A phenylalanine on a β-strand, flanked by other nonpolar side chains and ringed by charged ones, marked this site on a bacterial 8-oxo-dGTP diphosphatase. All structures and outcomes described here were predicted by a model, and none was measured.

Target sequence: MKIGVLVYVKKDDKYLMIKRNKKNNDFHEGYWVAPGGKREKNETIRTAAERELKEETGLSSNTLKFLGFLNFPDLGNSPFNDEWLGFVFLCKNYHGTLIEESPEGLLKWIKKEKMMKLKMWEGDYFFTGLILEEKKFDIQLTYDGNRLVDKKIKLID

Starting binder, a 64-residue minibinder: SLEEEKEEQRREIQELVRTVIDEEAEEGGNPLILMMLFFSIMSPVDEVLDRRLKELLAEEEANQ

Structure prediction before any mutation:
């Protein structure tokens, strides 16, 4: 099982997103995702989220708001090459200068009303909508190849 | 052993989940909801780890 983090950076009515296009063997190739990545050994979840935010965007924050969990089981044909447990954060306050281009792909500020028009994984639309409403969640998404075949959505609060 | 490795990974994941939940409680989250959330997250984690252990034991037999 792999442990990952996602950080949604909000500025006014916009969210910072990455169109993935720069890594070899990136299962996110051609999709829009939030800044994030895999937790490294001996990191707390919060430390991992802060590190991934800095590495991918140049931005720093120590006030990340936890929004929820994402569980991605692998029943034999996961596109993510393992079972994943993800921790999702919202960032409203940050410092530093946004880098021109992420190591992971194209960085863009996306207007709230355009977020659901992005090309994302089919399951991502379920938690993206909740993030735009700043709701907390526990979500399980099961894929068979690129097709979402099951979803379990629970709100927290 | 493979069983010991599974249990070590489970403990690590449990601590990561507990730390986040403890932070939510410190920020005024409802402790009963957070306790239910902890168990709700850890149950699927345990199922995944158990399934993975069975797969690795089968692979170990095939590599003799």
């Amino acid at each position: 099982m792999k442990i990952g983090v996602l950080v949604y950076v909000k500025k006014d009515d916009k969210y910072l997103m990455i169109k993935r296009n720069k890594k070899n063997n990136d299962f996110h190739e051609g999709y829009w995702v939030a800044p994030g990545g895999k937790r490294e050994k001996n990191e707390t979840i919060r430390t991992a989220a802060e590190r991934e935010l800095k590495e991918e965007t140049g931005l720093s924050s120590n006030t990340l708001k936890f929004l929820g969990f994402l569980n991605f089981p692998d029943l034999g044909n996961s596109p993510f090459n393992d079972e994943w447990l993800g921790f999702v954060f919202l960032c409203k306050n940050y410092h530093g200068t946004l880098i021109e281009e992420s190591p992971e792909g194209l960085l863009k500020w996306i207007k709230k009303e355009k977020m659901m028009k992005l090309k994302m994984w089919e399951g991502d639309y379920f938690f993206t909508g909740l993030i735009l409403e700043e709701k907390k969640f526990d979500i399980q998404l099961t894929y068979d190849g690129n097709r979402l075949v099951d979803k379990k959505i629970k709100l927290i609060d | 052993s493979l069983e010991e490795e599974k249990e070590e990974q489970r403990r690590e994941i449990q601590e990561l989940v507990r730390t986040v939940i403890d932070e939510e409680a410190e920020e005024g989250g409802n402790p009963l909801i957070l306790m239910m959330l902890f168990f709700s997250i850890m149950s699927p984690v345990d199922e995944v780890l158990d399934r993975r252990l069975k797969e690795l034991l089968a692979e170990e037999e095939a590599n003799q």

That phenylalanine was Phe66. Below, three-letter names denote target residues unless assigned to the binder, and all mutations are the binder's. Mutated positions up to 24 lay in its first helix, and those from 32 onward in its second. The starting design was the initial running best.

The first candidate changed glutamate 23 to glutamine, leucine 37 to isoleucine and arginine 51 to methionine. The glutamate had paired with Arg46, the leucine had rested on Phe69, Asp138 and Ile156, and the arginine had bound Glu83 and the Asp74 backbone. Predicted affinity fell steeply. Isoleucine kept the leucine's partners and glutamine hydrogen-bonded to Arg46, but methionine found no stable partner. The lost salt bridges probably mattered.

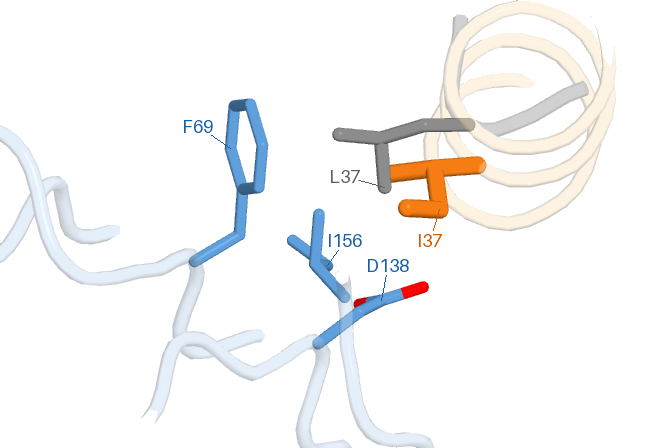
Leucine 37 to isoleucine beside Phe69, Asp138 and Ile156, with the old side chain gray, the new one orange and target residues blue. The close-ups each come from a single predicted structure, whose polar contacts are dashed; the discussion ignores those that don't recur across predictions.

Next came isoleucine 13 to valine, isoleucine 33 to leucine and leucine 37 to arginine. Position 13 had touched Met1 and Ile3, position 33 nothing consistently, and position 37 the Phe69 patch. Put simply, this binder was predicted to stick far less tightly. The model could not place it reliably; a charge against Phe69 and Ile156 may have been costly.

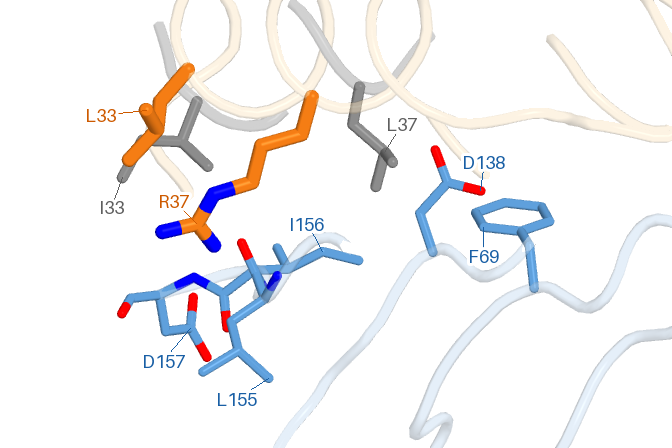
Leucine 37 to arginine and isoleucine 33 to leucine, overlaid on the earlier pose near Phe69, Ile156 and Asp157.

Another candidate combined isoleucine 13 to tyrosine, valine 20 to tryptophan and isoleucine 41 to methionine. The originals had packed, respectively, against Met1 and Ile3; Ile45, Phe66 and Phe87; and Phe69, Leu85 and Asp138. The prediction marked the set as strongly affinity-reducing. No dependable complex emerged, perhaps because the larger side chains crowded the interface.

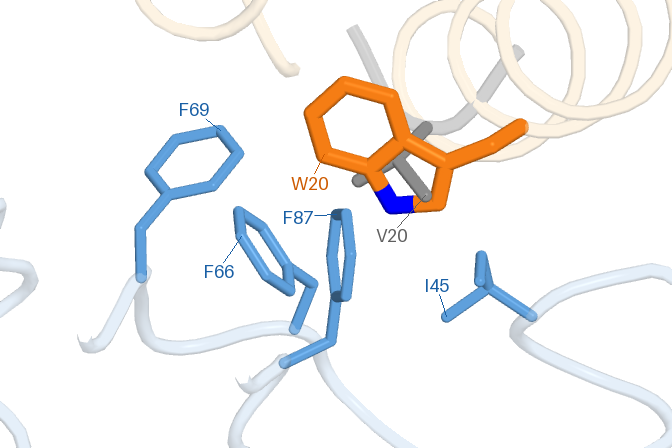
Valine 20 to tryptophan among Ile45, Phe66, Phe69 and Phe87.

Glutamate 12 to serine, valine 20 to phenylalanine and leucine 37 to phenylalanine altered the partner of Arg39 and the residues facing Phe87 and Phe69. Relative to the running best, they seemed in the model to strongly disfavor complex formation. Serine lost Arg39, ring 20 reached Phe89, and ring 37 left Phe69 for Lys154 and Leu155. The binder shifted, possibly to accommodate the rings, and its Glu23 lost Arg46.

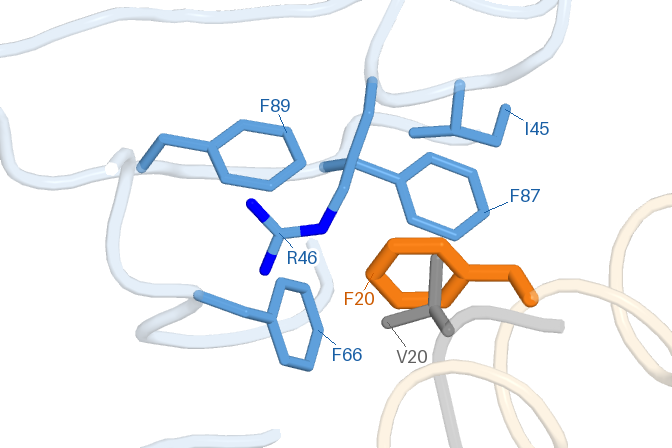
Valine 20 to phenylalanine with Ile45, Phe66, Phe87 and Phe89.

Glutamine 14 to lysine, at a position without lasting contact, accompanied leucine 37 to histidine, beside Phe69 and Ile156. For this variant, computed affinity dropped sharply. Its placement was uncertain, leaving no contacts to explain the drop.

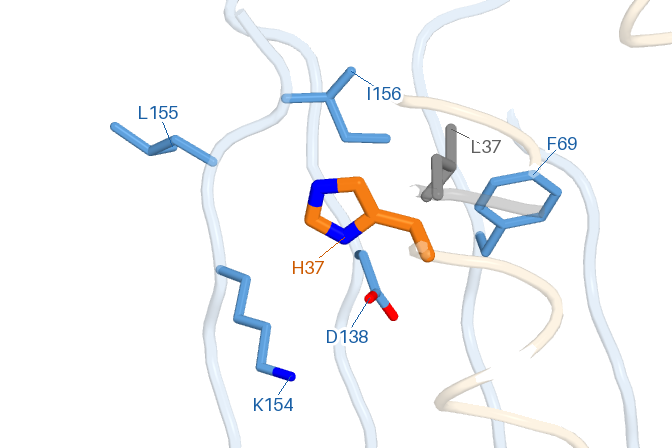
Leucine 37 to histidine near Phe69, Asp138 and Ile156.

Glutamate 24 to lysine reversed a charge that had lain against Phe66 and paired with Lys136, while leucine 37 to alanine shortened the side chain on Phe69 and Ile156. The binder was expected to hold on much more weakly. No trustworthy pose resulted, and both repulsion from Lys136 and lost packing were plausible causes.

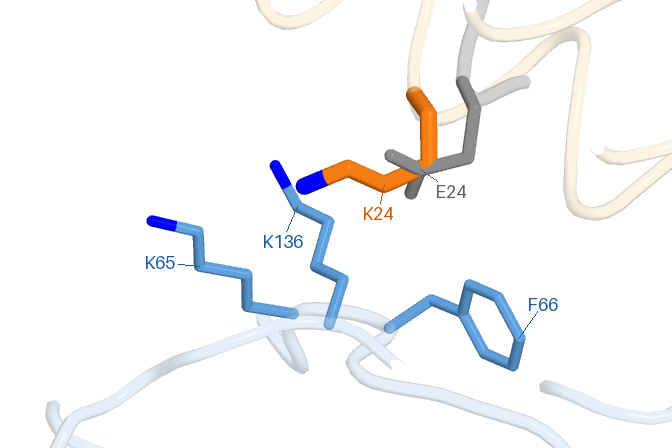
Glutamate 24 to lysine beside Lys65, Phe66 and Lys136.

Valine 20 to leucine, leucine 34 to glutamate and valine 48 to leucine followed. Valine 20 had sat on Ile45, Phe66 and Phe87, valine 48 on Met1 and Glu83, and leucine 34 on nothing steadily. The predicted annotation was affinity-enhancing, and all three mutations entered the running best. Leucine 20 also reached Phe89, leucine 48 added Asn71 and Pro73, and glutamate 34 remained free. The binder's Glu24 traded Lys136 for Arg46 and the Phe66 backbone. Fuller packing may have helped, though no mutation was isolated.

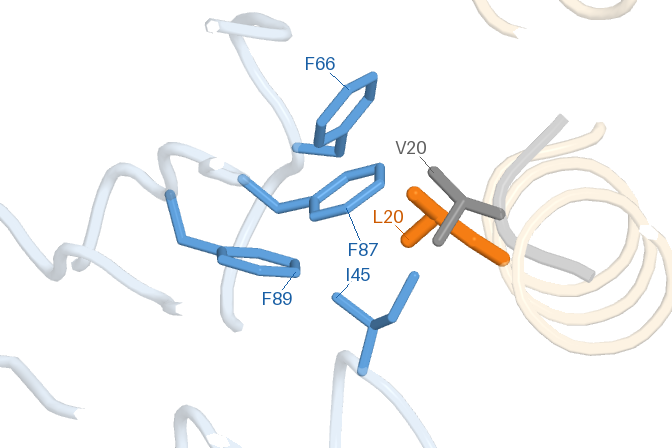
Valine 20 to leucine among Ile45, Phe66, Phe87 and Phe89.

On that design, threonine 19 to isoleucine replaced a residue grazing Thr44, and leucine 37 to histidine one now resting on Phe66 and Ile156. Complex formation appeared heavily disfavored in the prediction. Isoleucine made no lasting contact, and histidine kept only Ile156. The binder's Leu20 lost Ile45 and its Glu24 lost the Phe66 backbone, suggesting a looser fit.

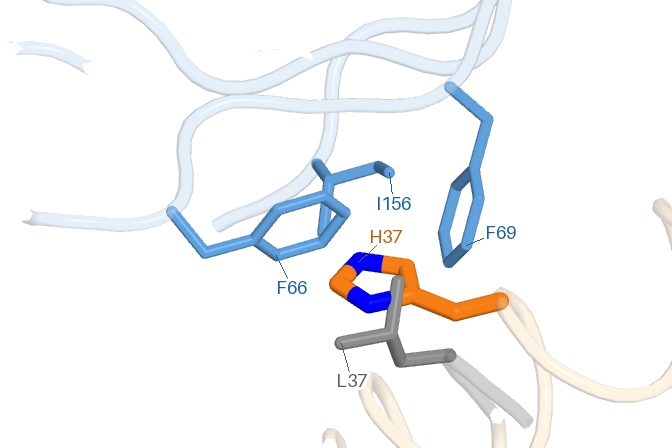
Leucine 37 to histidine with Phe66, Phe69 and Ile156.

Glutamine 9 to aspartate and valine 45 to methionine changed residues that had brushed Met1 and packed against Leu85, respectively. Modelled affinity fell far below that of the running best. The complex could not be modelled with confidence; methionine may have been too long for the space at Leu85.

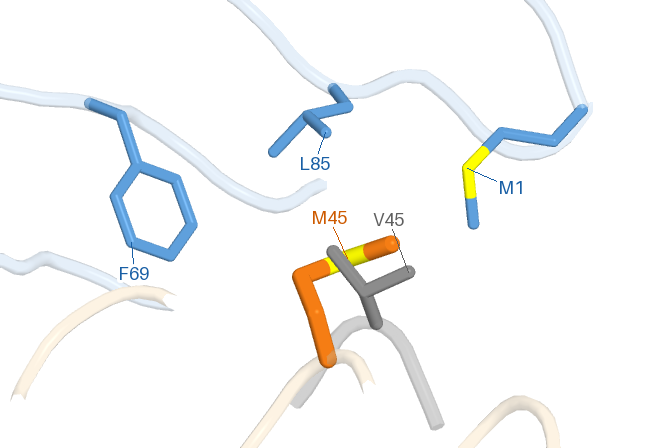
Valine 45 to methionine near Met1, Phe69 and Leu85.

Threonine 19 to isoleucine and leucine 37 to histidine returned, at the Thr44 and Phe66/Ile156 contacts, with leucine 32 to lysine at an unengaged position. In short, much weaker attachment was predicted. Isoleucine only skimmed Thr44, and neither lysine nor histidine held a partner. The binder's Glu24 again lost its backbone bond, so weakened contact around Phe66 may have contributed.

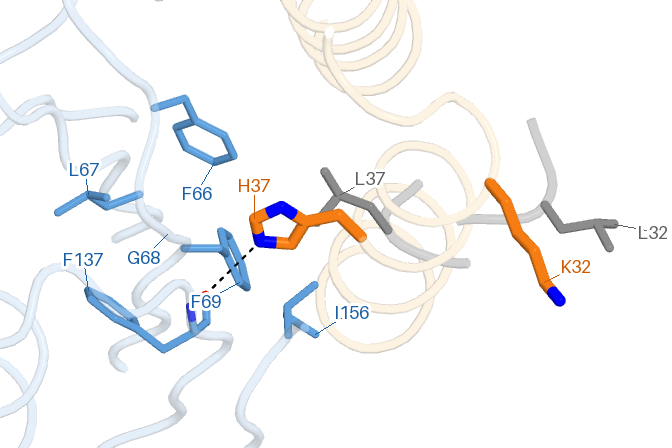
Leucine 37 to histidine and leucine 32 to lysine, with Phe66, Phe137 and Ile156.

Serine 40 to valine changed a residue hydrogen-bonded to Asp138, and leucine 49 to phenylalanine enlarged one lying on Met1. The pair was computed to be sharply affinity-reducing. No credible pose was found. Valine has no hydroxyl to offer the carboxylate, a likely cost, although the new ring could also have interfered.

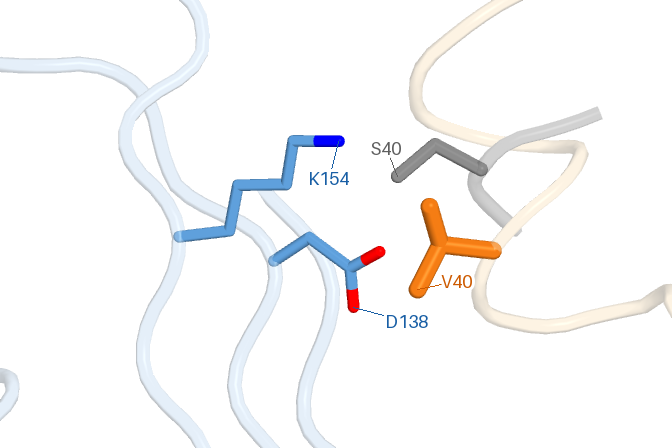
Serine 40 to valine beside Asp138 and Lys154.

Leucine 16 to valine shortened a residue spanning Arg39 and Ile45, while glutamate 55 to asparagine removed a like charge near Glu83. Against the running best, the model strongly disfavored this complex. Valine touched only Ile45, and asparagine had no regular partner. Lost reach at position 16 may have outweighed any relief of repulsion.

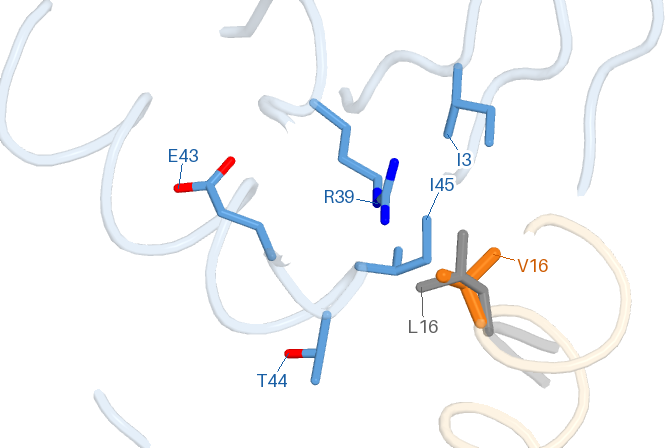
Leucine 16 to valine with Arg39 and Ile45.

Leucine 16 to asparagine, leucine 48 to arginine and arginine 52 to lysine came together. The first leucine had covered Arg39 and Ile45, the second Met1, Asn71, Pro73 and Glu83, and the arginine had scarcely met Glu83. Expected affinity declined greatly. The binder had no reliable placement, plausibly because polar groups had replaced nonpolar packing on both helices.

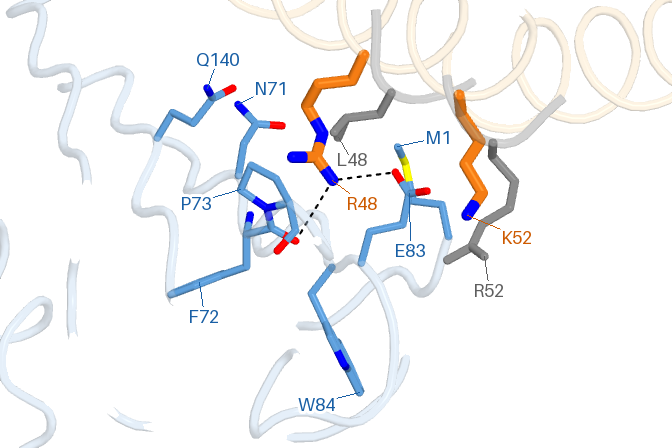
Leucine 48 to arginine and arginine 52 to lysine near Met1, Asn71, Pro73 and Glu83.

Leucine 37 to histidine, on Phe66 and Ile156, was then paired with proline 44 to serine, where proline had lightly touched Phe69, Asn71 and Gln140. Put simply, the binder was predicted to stick far more tightly, and both mutations joined the running best. Histidine kept the packing and hydrogen-bonded to the Phe137 backbone, while serine bonded to Asp138. The binder's Ile21 gained Phe66 and its Glu34 paired with Lys136. Since histidine had featured in poorer candidates, serine was the likelier cause, perhaps also by relieving a proline's strain on the helix.

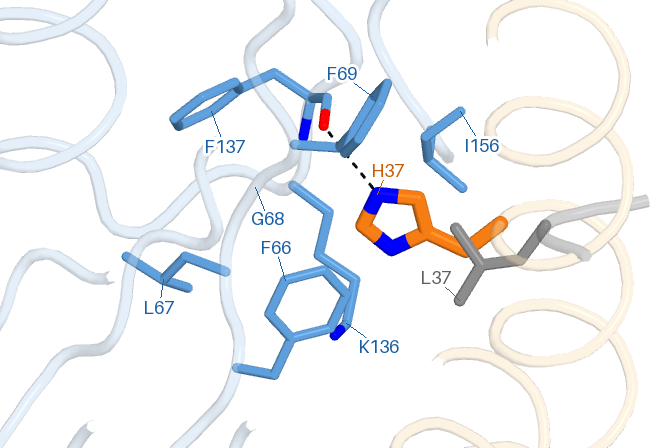
Leucine 37 to histidine among Phe66, Lys136, Phe137 and Ile156.

Leucine 16 to lysine and isoleucine 41 to leucine altered the packing on Arg39 and Ile45 and on Phe66 and Phe69, respectively. The model labelled them severely affinity-reducing. The pose was unresolved; lysine would have put a positive charge beside Arg39, though the changed branching at 41 might also have mattered.

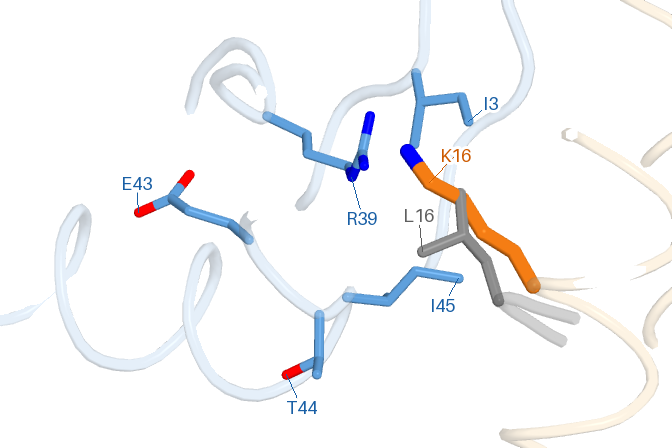
Leucine 16 to lysine, overlaid on the earlier pose near Arg39 and Ile45.

Histidine 37 to phenylalanine replaced the residue touching Phe66, Ile156 and the Phe137 backbone, alongside glutamate 55 to alanine and glutamate 61 to alanine, both at unengaged positions. Predicted complex formation seemed essentially unaffected, and the running best stood. The alanines stayed free, while the ring spread onto Leu67, Gly68, Lys136 and Phe137, possibly offsetting the lost hydrogen bond.

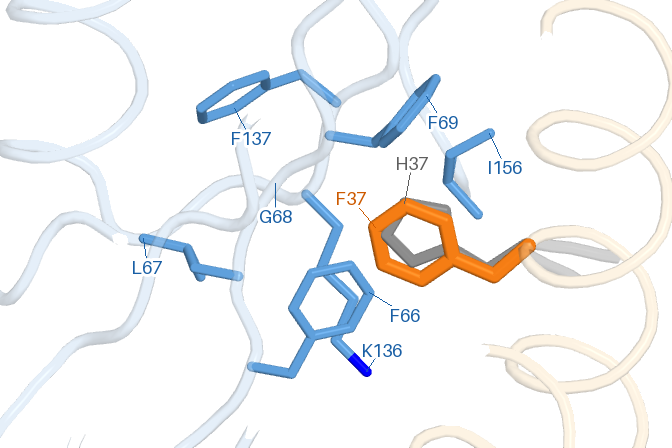
Histidine 37 to phenylalanine with Phe66, Leu67, Gly68, Phe137 and Ile156.

Isoleucine 13 to phenylalanine, glutamate 24 to isoleucine and glutamate 34 to aspartate changed the partners of Leu85, of Arg46 and Phe66, and of Lys136, respectively. For this variant, predicted affinity fell markedly. No convincing pose formed. Isoleucine could not supply the salt bridge or backbone bond at 24, a plausible cause, though the other mutations could have contributed.

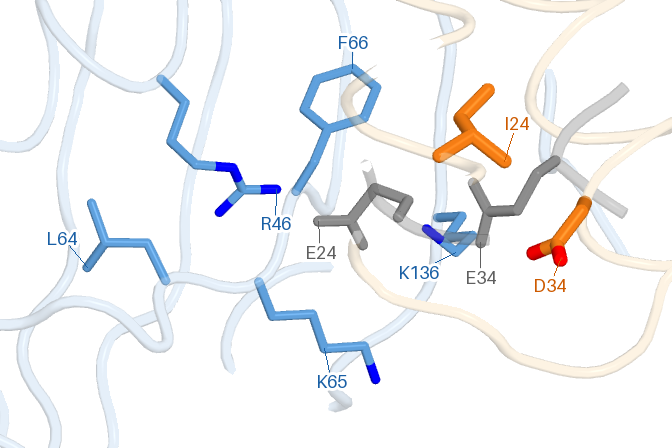
Glutamate 24 to isoleucine and glutamate 34 to aspartate, overlaid on the earlier pose near Arg46, Phe66 and Lys136.

Leucine 20 to valine, against Ile45, Phe66, Phe87 and Phe89, came with lysine 54 to alanine, which had no steady partner. The binder was expected to stick about as before, and neither mutation was kept. Alanine stayed free and valine retained the leucine's partners, suggesting that either aliphatic residue now fitted at 20.

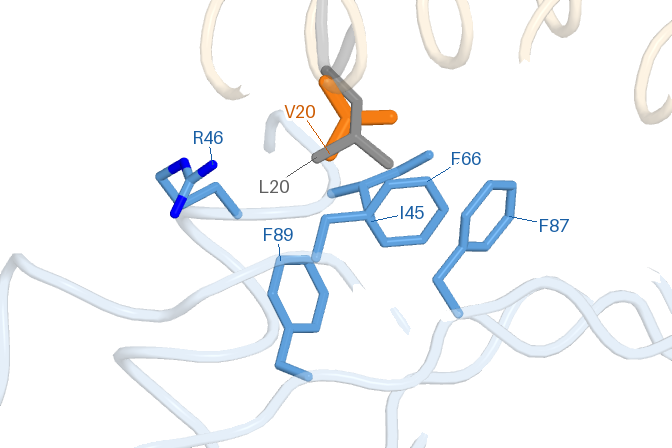
Leucine 20 to valine among Ile45, Phe66, Phe87 and Phe89.

Isoleucine 33 to lysine, histidine 37 to leucine and leucine 48 to valine changed contacts with Asp157; with Phe66, Phe137 and Ile156; and with Met1, Asn71 and Pro73. The computed annotation was roughly affinity-neutral, and the running best remained. Lysine formed a salt bridge with Asp157, leucine packed on Phe66, Lys136 and Ile156, and valine touched only Glu83. Gains may have balanced losses, but histidine again looked replaceable, which pointed to serine 44 as the more important mutation.

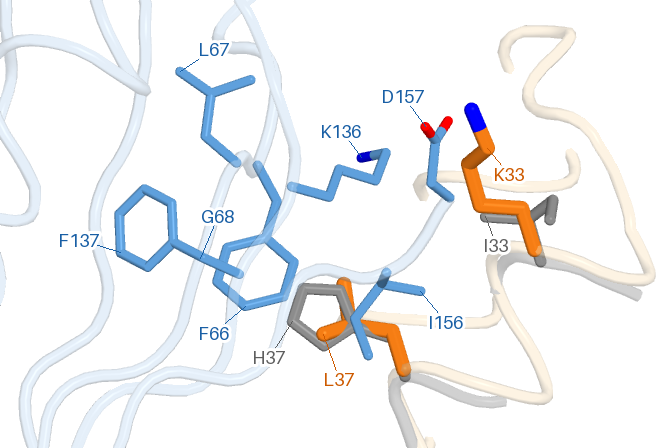
Histidine 37 to leucine and isoleucine 33 to lysine with Phe66, Lys136, Ile156 and Asp157.

The best design overall carried valine 20 to leucine, leucine 34 to glutamate, leucine 37 to histidine, proline 44 to serine and valine 48 to leucine. Its interface was modelled confidently, and its predicted binding far exceeded that of the start.

Final sequence: SLEEEKEEQRREIQELVRTLIDEEAEEGGNPLIEMMHFFSIMSSVDELLDRRLKELLAEEEANQ

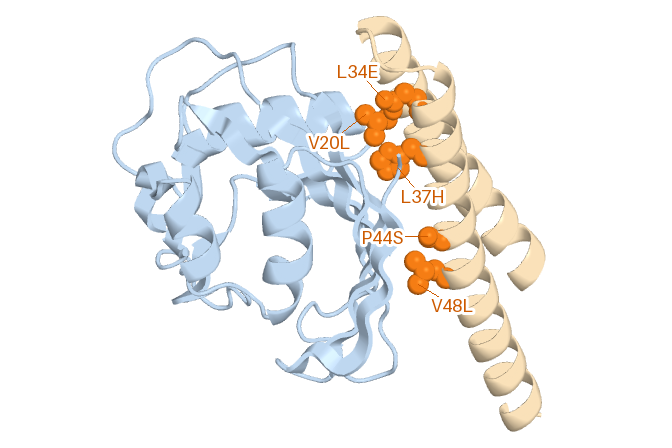
The whole final complex, with the target pale blue, the binder pale orange and side chains that differ from the start as orange spheres.

For this target, the predictions favored a nonpolar core on the binder: leucine at 16 against Arg39 and Ile45, leucine or valine at 20 against Phe66 and Phe87, and isoleucine at 41 against Phe66 and Phe69. With serine at 44, position 37 accepted histidine, phenylalanine or leucine. Around that core, they favored serines at 40 and 44 for Asp138, glutamates at 23 and 24 for Arg46 and at 34 for Lys136, and arginine at 51 for Glu83. They disfavored candidates with aromatics at 13 or 20, shorter or polar residues at 16, arginine at 37 or 48, or no acid at 24. Because every candidate combined mutations, each of these preferences remained an inference.